Engineer: The target is a sigma-70 family RNA polymerase sigma factor from the Bacillus cereus group.

Target sequence: MAKAIEDVRVMSDEEFMSKYENLVHHFIWKRYKGRLDIVKGNTGLEMEDLVQCGMIGLIKARRDFNPNLGYQFSTYAIPKIHGEVGKLIMNSHKIKVPRTLYILRGK

Starting nanobody, the first template: QVQLVESGGGLVQPGGRLRLSCAASGFTSDIDFNQWYRQSPGTERELVAAIFVDDGRTDYGDSVKGRFTISRDNAKTTVYLEMNSLKPEDTATYYCSALAGFDQYWGRGTQVTVSS

Here is the predicted structure of the unmutated complex.
Amino acid sequence: MAKAIEDVRVMSDEEFMSKYENLVHHFIWKRYKGRLDIVKGNTGLEMEDLVQCGMIGLIKARRDFNPNLGYQFSTYAIPKIHGEVGKLIMNSHKIKVPRTLYILRGK
Amino acid sequence: QVQLVESGGGLVQPGGRLRLSCAASGFTSDIDFNQWYRQSPGTERELVAAIFVDDGRTDYGDSVKGRFTISRDNAKTTVYLEMNSLKPEDTATYYCSALAGFDQYWGRGTQVTVSS
């Protein structure tokens, strides 16, 4: 049994967004629920900012996706979404914080 | 300190088996996503397998599908890659990865060599 790998690069923009926009919303909500106040305090960013940044990651993932490698688009996309959002948060801190201290602040 | 430490690599004959382990320690944020990558000299790092921590969903590259299995300990501190029916083209340094907090973390890698 082989699961079909969707070639998201050939979908219409409307079909792609309909199927995958919620991947970004789900990831951001799950990752940052309970932490949103901390993020907002440190950066001034709101949930909408994080989501829009995640959409950049989703679009990059769509552009670069190779459906012939055998893994699902969501598997490829999640690190891209995470990377874009993480970069935004790190670059938006009101007080510059080294990456190592970001790890410690997660306590 | 945050660490991912791979182990279980080695030299094995074609058709053989290996089990890689990736022990996670020092994480203060929950890990959302674990992956195994591999890299041969002169090539780009290749995603091999992934596991989503929240629902246990797994995914694999075609080159390893049916031969490799990613899994995660119930204590959620160790990720495994069961490697069966190994081929010479599976020879690579294998890296585990975790998405946690604001970052993606990488282990130092473990060498797998498949040779007669």

Every effect discussed here is computed, read from predicted structures and judged at the modelled binding interface, not measured in a laboratory.

The first design has two mutations: tyrosine in place of Phe33, in CDR1, and serine in place of Ala50, in CDR2. What do the old residues touch, and what happens?

Analyst: In the template, Phe33 lies against the target's Thr75, Ile78 and Pro79, while Ala50 only grazes Thr75. The double mutant is less likely to bind, by the model, so the template stays. The prediction doesn't place it reliably on the target, leaving no new contacts to read. Both mutations add a hydroxyl where the surroundings are partly greasy, which may be unfavorable, but the pair can't be separated.

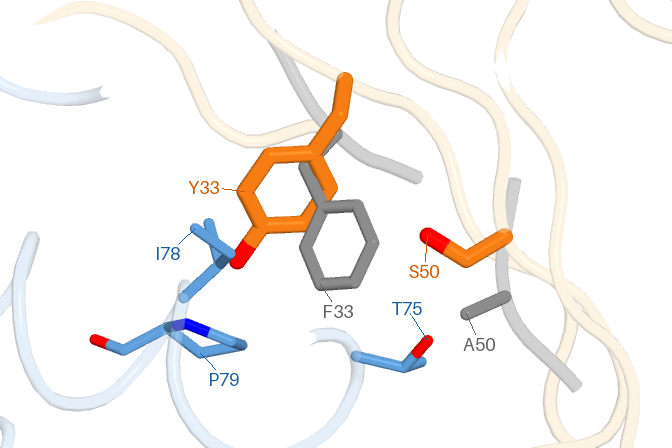
Tyrosine in place of Phe33 and serine in place of Ala50, near the target's Thr75, Ile78 and Pro79; the old side chains are gray, the new ones orange and the target's residues blue. Here and below, any dashes link polar atoms that lie close in one sampled model; only those that persist from model to model count as bonds in the text.

Engineer: Next, CDR3: tryptophan in place of Tyr105. What is that tyrosine doing?

Analyst: It rests on the target's Ile103. With tryptophan, the predicted effect is close to neutral, and the template is kept. The new ring finds no lasting partner on the target. Elsewhere, the binder's Ser29 gains a hydrogen bond to the target's Arg35, while Phe33 loses Thr75 and Asp59 loses its packing on Gln72. These small gains and losses may roughly cancel.

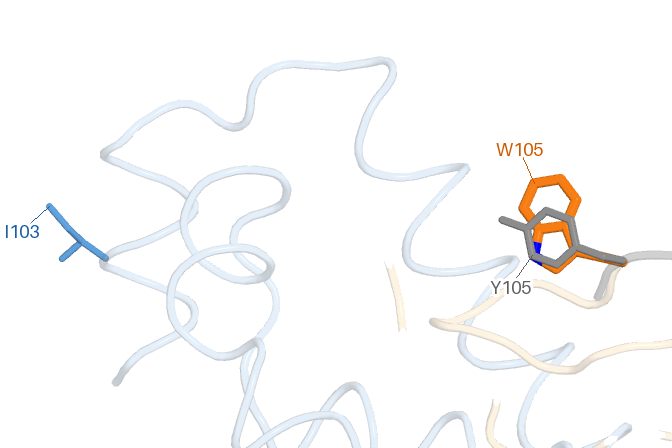
Tryptophan in place of Tyr105, with the target's Ile103.

Engineer: Back to CDR1, with phenylalanine in place of Asp32. That removes a charge, doesn't it?

Analyst: Yes, and that charge forms a salt bridge with the target's Arg31. Even so, the design comes out far ahead in the prediction and becomes the template. Phe32 packs on the target's Phe27, Arg31 and His82, and Asp103 gains a backbone hydrogen bond to His82. Some contacts go: Phe33 with Thr75, Asp59 with Gln72 by packing, and the backbone bond from Gly101 to Arg31. The likely reason for the gain is that an aromatic side chain buries more surface here than a small charged one.

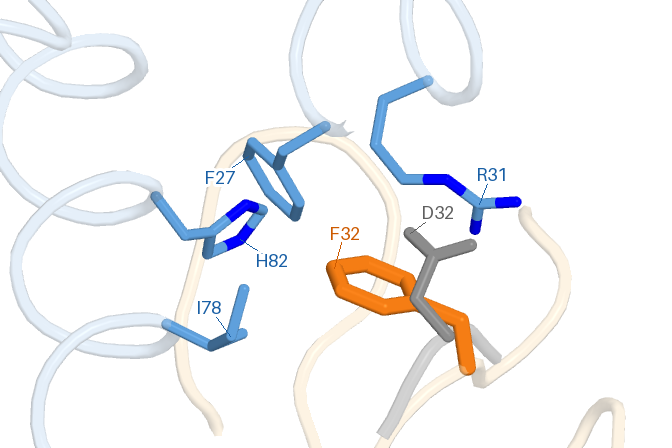
Phenylalanine in place of Asp32, with the target's Phe27, Arg31, Ile78 and His82.

Engineer: Now two mutations on that template: methionine in place of Gln35, in CDR1, and phenylalanine in place of Asp59, in CDR2.

Analyst: Gln35 has only a faint contact with the target's Pro79. Asp59 is much busier: it packs on Tyr71 and Thr75, and its side chain hydrogen-bonds to Thr75 and to the backbone of Gln72. The design is predicted to impair binding severely, so the template is unchanged. The model finds no dependable placement for it. Phenylalanine's side chain can't make Asp59's hydrogen bonds, a plausible cause, though the change at Gln35 may contribute.

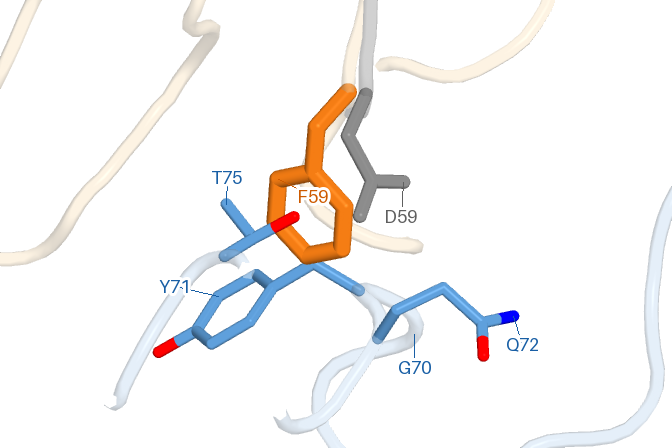
Phenylalanine in place of Asp59, laid onto the earlier design's pose, with the target's Gly70, Tyr71, Gln72 and Thr75.

Engineer: What about glutamate in place of Asp103, in CDR3?

Analyst: Asp103 meets the target's His82 through a backbone hydrogen bond. The design is expected to bind about as well as the template, which is retained. Glu103 makes the same backbone bond. Since the side chain isn't what makes this contact, one extra carbon in it plausibly matters little.

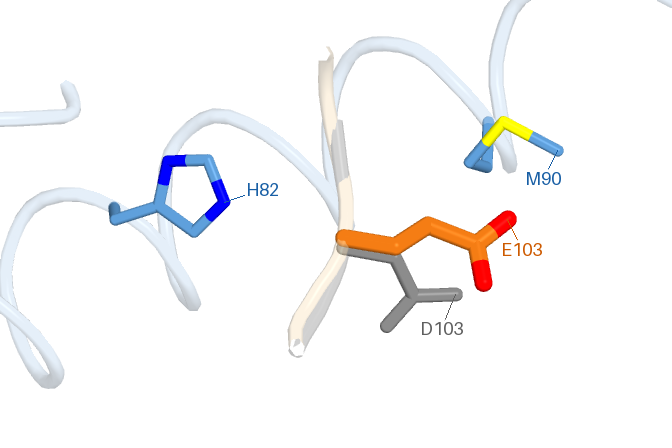
Glutamate in place of Asp103, with the target's His82 and Met90.

Engineer: And glutamine in place of Arg57, in CDR2?

Analyst: Arg57 makes only a marginal contact with the target's Ser74. The design is nevertheless expected to be a weaker binder, and the template stands. Gln57 has an equally marginal contact, now with Met1 of the target. The mutation removes a positive charge, but contacts this thin don't really explain the result.

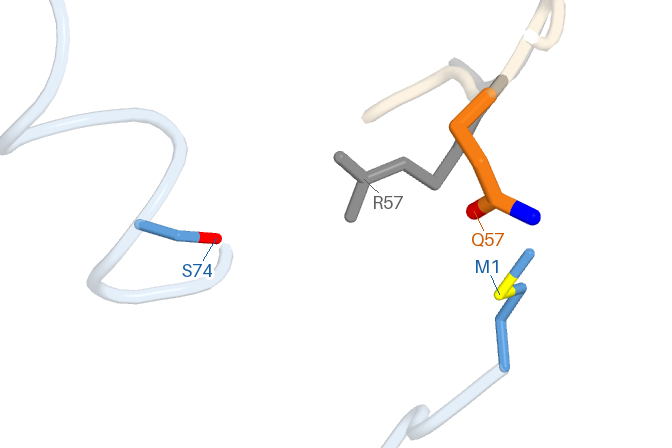
Glutamine in place of Arg57, with the target's Met1 and Ser74.

Engineer: The next design puts aspartate in place of Ser29, in CDR1. What is nearby?

Analyst: The target's Arg35, which Ser29 just brushes. The mutation is predicted to improve binding, and this design becomes the template. Asp29 forms a salt bridge with Arg35. Placing a negative charge beside a positive one is the natural explanation.

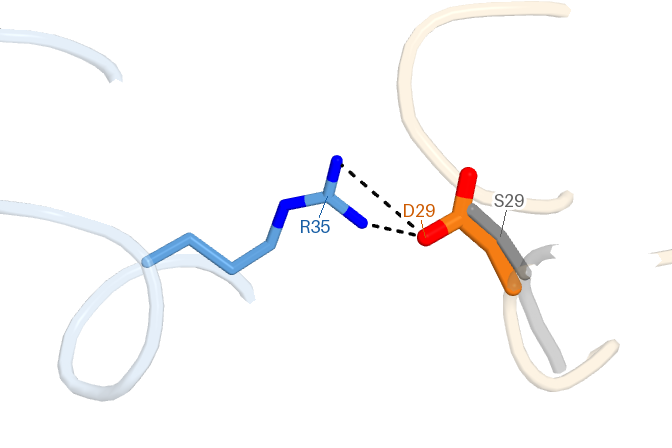
Aspartate in place of Ser29, with the target's Arg35.

Engineer: Then a test of that charge: asparagine in place of Asp29, nearly the same size but neutral.

Analyst: Here the residue being replaced holds the salt bridge with the target's Arg35. The asparagine design comes out behind in the prediction, so aspartate remains in the template. Asn29 keeps only a light touch on Arg35. With shape so similar, the loss likely reflects the missing charge.

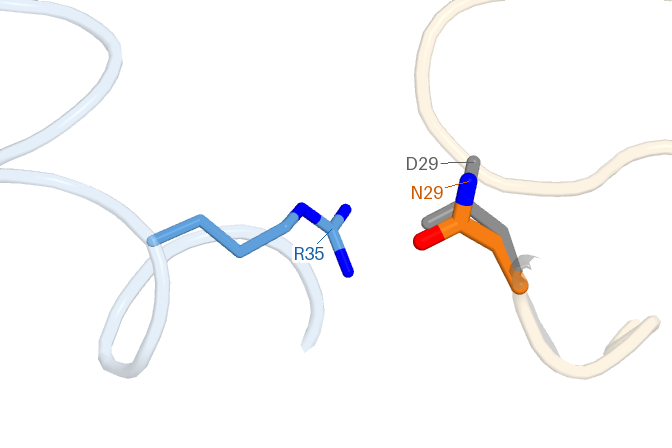
Asparagine in place of Asp29, with the target's Arg35.

Engineer: Two mutations again: methionine in place of Phe33, in CDR1, and tyrosine in place of Phe102, in CDR3.

Analyst: Phe33 now packs on the target's Ile78 and Pro79, and Phe102 on its Tyr32, Arg35, Val39 and Ile89. Together the mutations make the design more likely to bind, by the model, and both enter the template. Met33 keeps Pro79 but not Ile78. Tyr102 keeps Tyr32, Arg35 and Ile89, and exchanges Val39 for Met90. Tyrosine preserves the aromatic ring while adding a polar group, which may suit a pocket edge containing an arginine, but nothing here shows which mutation helps.

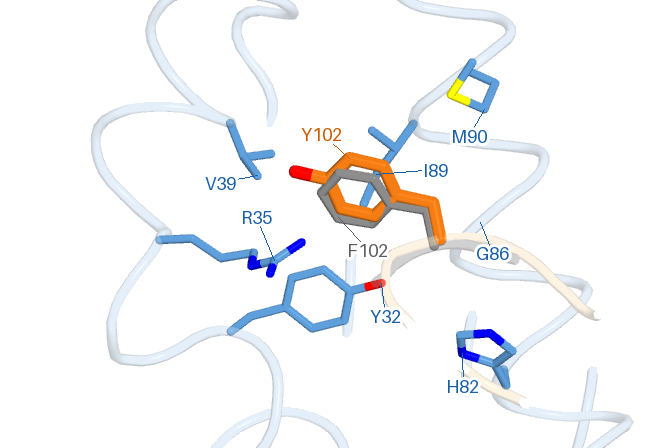
Tyrosine in place of Phe102, with the target's Tyr32, Arg35, Val39, His82, Gly86, Ile89 and Met90.

Engineer: If a hydroxyl is acceptable at 102, what about tyrosine in place of Phe32?

Analyst: Phe32 packs on the target's Phe27, Arg31 and His82. The tyrosine design is predicted to impair binding, and Phe32 stays in the template. Oddly, Tyr32 retains all three contacts and adds a hydrogen bond to His82. The one listed loss is a backbone hydrogen bond from the binder's Leu47, in the framework, to the target's Tyr71. The contacts alone don't settle why; the added polar group may cost more than its new bond returns.

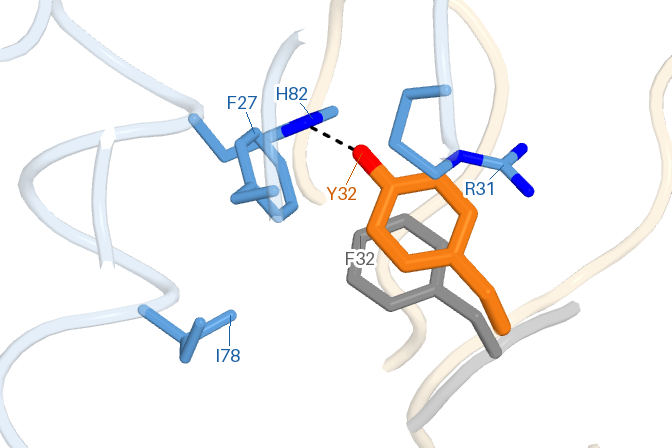
Tyrosine in place of Phe32, with the target's Phe27, Arg31, Ile78 and His82.

Engineer: Next, aspartate in place of Phe52, in CDR2, together with valine in place of Tyr102.

Analyst: Phe52 has slight contact with the target's Thr75 and Ile78; Tyr102 packs on Tyr32, Arg35, Ile89 and Met90. The predicted effect is strongly negative, and the template is untouched. Asp52 only skims the target's Lys30. Val102 still reaches Ile89 and Met90, and adds Gly86, but loses Tyr32 and Arg35. The binder's Asp54 gains packing on Lys30 and a salt bridge with Arg31, while Met33 leaves Pro79. Valine's smaller, non-aromatic side chain probably fills the site less well, though Phe52 changes too.

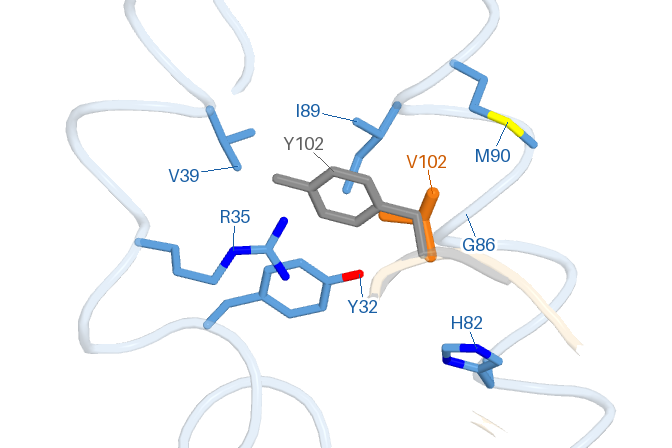
Valine in place of Tyr102, with the target's Tyr32, Arg35, Val39, His82, Gly86, Ile89 and Met90.

Engineer: Glutamate in place of Asp30, in CDR1, keeps the charge. Does the extra length matter?

Analyst: Asp30 comes only marginally near the target's Arg31. The design comes out level with the template in the prediction, and the template is kept. Glu30 has no stable contact with the target. Meanwhile, Tyr102 gains a hydrogen bond to Arg35 and loses its packing on Met90. Position 30 probably sits too far out to matter much.

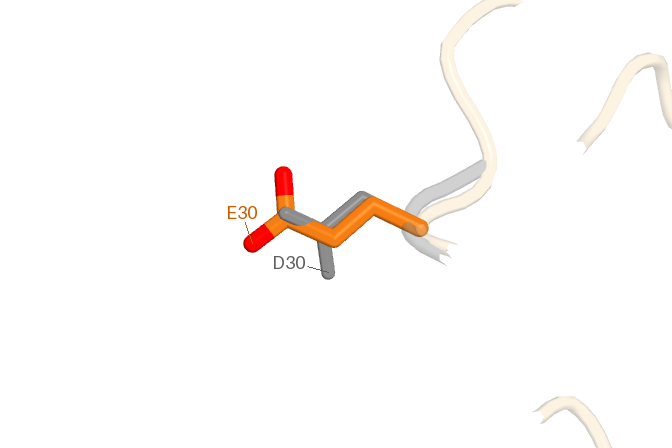
Glutamate in place of Asp30, with no target residue close enough to be drawn.

Engineer: Then glycine in place of Asp30, combined with arginine in place of Phe32.

Analyst: Asp30 is the marginal neighbor of the target's Arg31, and Phe32 is the residue packed on Phe27, Arg31 and His82. This design is much less likely to bind, by the model, and the template remains. The variant has no trustworthy position on the target. Arginine brings a positive charge towards Arg31, where repulsion is a reasonable suspicion, but glycine's share is unknown.

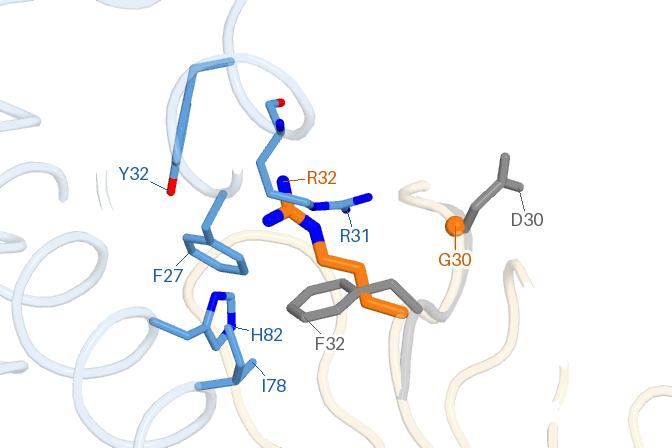
Arginine in place of Phe32 and glycine in place of Asp30, laid onto the earlier design's pose, with the target's Phe27, Arg31, Tyr32, Ile78 and His82.

Engineer: Positions 35 and 59 again: phenylalanine in place of Gln35 and isoleucine in place of Asp59.

Analyst: The old contacts are as before: Gln35 faintly meets the target's Pro79, while Asp59 packs on Tyr71 and Thr75 and hydrogen-bonds to Thr75 and the Gln72 backbone. The design is expected to be a far weaker binder, so neither mutation is carried forward. Again the model can't settle it on the target. Isoleucine, like phenylalanine, has no side-chain group for those hydrogen bonds, but both positions change once more.

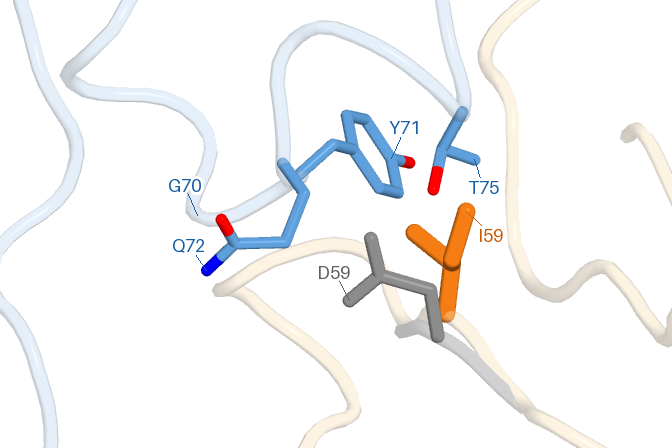
Isoleucine in place of Asp59, laid onto the earlier design's pose, with the target's Gly70, Tyr71, Gln72 and Thr75.

Engineer: In CDR3, asparagine in place of Leu99 and glycine in place of Tyr102.

Analyst: Leu99 packs on the target's Pro79 and His82, and Tyr102 on Tyr32, Arg35, Ile89 and Met90. The pair falls far behind in the prediction, leaving the template as it is. Asn99 keeps His82, with a hydrogen bond, but loses Pro79. Gly102 has only weak contact with Tyr32, His82 and Gly86, and Leu47 loses its backbone bond to Tyr71. Removing the large ring at 102 likely hurts, with an unknown contribution from 99.

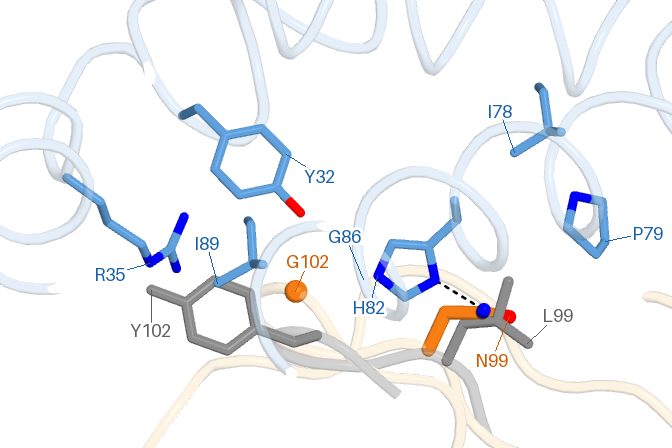
Glycine in place of Tyr102 and asparagine in place of Leu99, with the target's Tyr32, Arg35, Ile78, Pro79, His82, Gly86 and Ile89.

Engineer: Serine in place of Asp30, on its own, would remove that charge.

Analyst: It would, and the charge lies only marginally near the target's Arg31. The predicted effect is negligible; the template keeps Asp30. Ser30 has no persistent contact with the target, which suggests that the charge contributes little here.

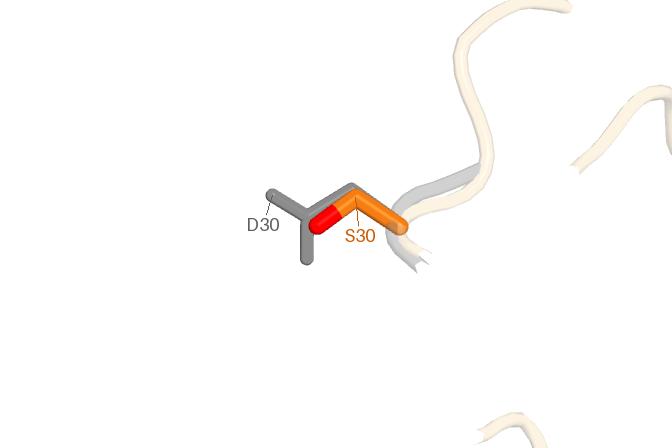
Serine in place of Asp30, with no target residue close enough to be drawn.

Engineer: Now threonine in place of Asp30, with leucine in place of Phe32.

Analyst: Asp30 barely meets the target's Arg31, whereas Phe32 packs on Phe27, Arg31 and His82. The design is predicted to impair binding, and the template holds. Thr30 has no steady partner; Leu32 keeps Phe27 and Arg31 but loses His82. Gly101 gains a backbone hydrogen bond to Arg31, and Tyr102 gains packing on Gly86. Leucine is greasy but lacks an aromatic ring, which may be why it falls short, although the two mutations aren't separated.

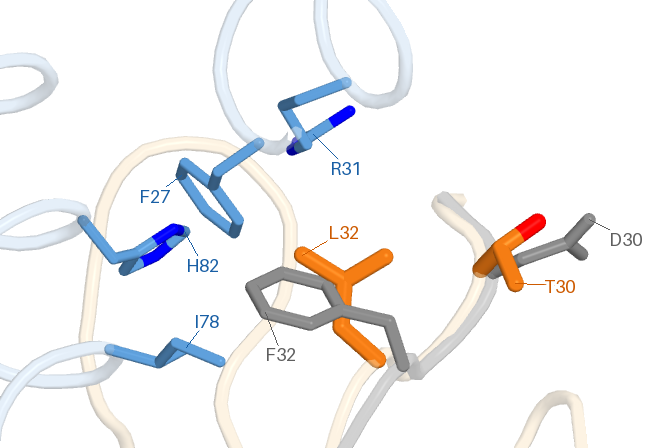
Leucine in place of Phe32 and threonine in place of Asp30, with the target's Phe27, Arg31, Ile78 and His82.

Engineer: What about proline in place of Gly101, in CDR3?

Analyst: Gly101 has light contacts with the target's Arg31, Tyr32, Arg35 and His82. The proline design is much less likely to bind, by the model, and the template keeps glycine. No reliable arrangement on the target emerges. Proline is bulkier and stiffer than glycine, so the loop may no longer adopt the shape it needs.

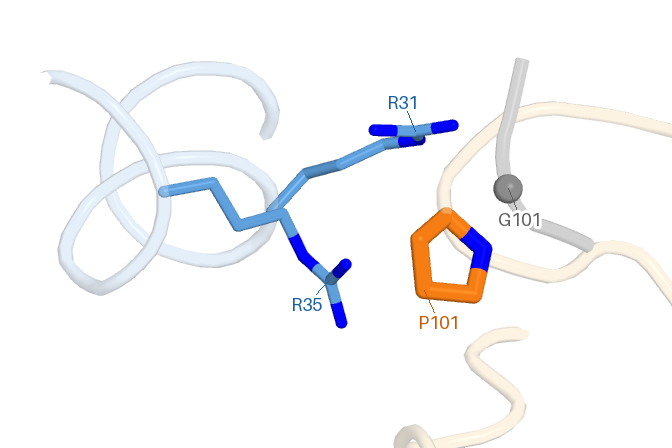
Proline in place of Gly101, with the target's Arg31 and Arg35.

Engineer: And arginine in place of the binder's Tyr102?

Analyst: That tyrosine packs on the target's Tyr32, Arg35, Ile89 and Met90. The predicted effect is strongly negative, and the template is unchanged. Arg102 packs on the target's Gly86, Ile89 and its own Tyr102, with a hydrogen bond to that last residue; Gly101 gains a backbone bond to His82. Contact with Tyr32, Arg35 and Met90 is lost. A positive side chain is probably a poor match for a site that includes Arg35.

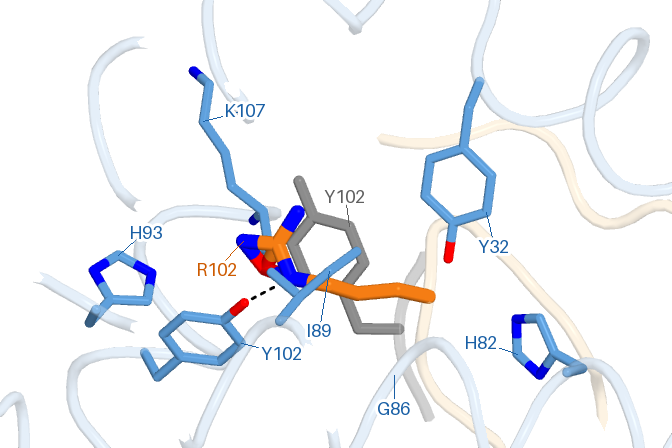
Arginine in place of the binder's Tyr102, with the target's Tyr32, His82, Gly86, Ile89, His93, Tyr102 and Lys107.

Engineer: Which design stands at the end?

Analyst: The template carrying Asp29, Phe32, Met33 and Tyr102. It is predicted to be a far better binder than the starting nanobody, though the model is only moderately sure of the interface.

Final sequence: QVQLVESGGGLVQPGGRLRLSCAASGFTDDIFMNQWYRQSPGTERELVAAIFVDDGRTDYGDSVKGRFTISRDNAKTTVYLEMNSLKPEDTATYYCSALAGYDQYWGRGTQVTVSS

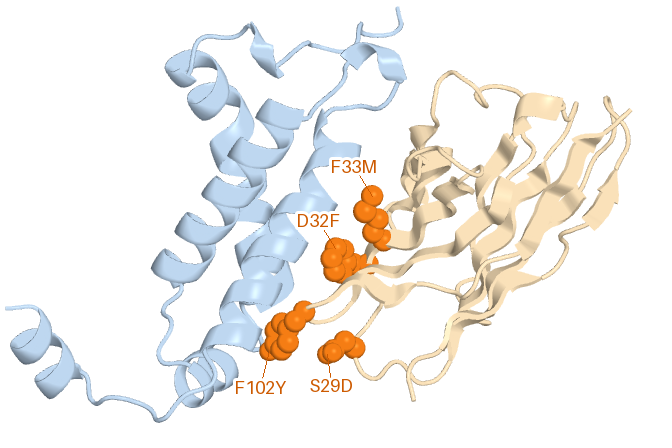
The whole final complex, with the target pale blue, the binder pale orange and the side chains that differ from the start shown as orange spheres.

Engineer: So what does this target want from a binder?

Analyst: The predictions favor an aromatic, uncharged residue at 32, against the target's Phe27, Arg31 and His82. Phenylalanine does best there; aspartate and tyrosine fall behind it, as do leucine and arginine in designs that also change position 30. At 29 they favor a negative charge facing Arg35, since both serine and asparagine do worse.

At 102 they favor a large aromatic ring near Tyr32, Arg35 and Ile89. Arginine alone fares badly, as do valine and glycine in paired designs. Tyrosine over phenylalanine is less certain, because it arrives together with Met33.

Asp59 seems worth keeping for its hydrogen bonds to Thr75 and the Gln72 backbone, with the caution that both greasy replacements come with changes at Gln35. Gly101 should not become proline, and Arg57 is better kept than changed to glutamine, even if the reason is unclear. Leu99 packs on Pro79 and His82, but its own importance is untested.

Other positions look forgiving: 30 accepts glutamate or serine, 103 accepts glutamate, and 105 accepts tryptophan, all with little predicted change. In short, the predictions favor aromatic packing beside the target's arginines, negative charge where it can pair with Arg35, and no added positive charge at 32 or 102.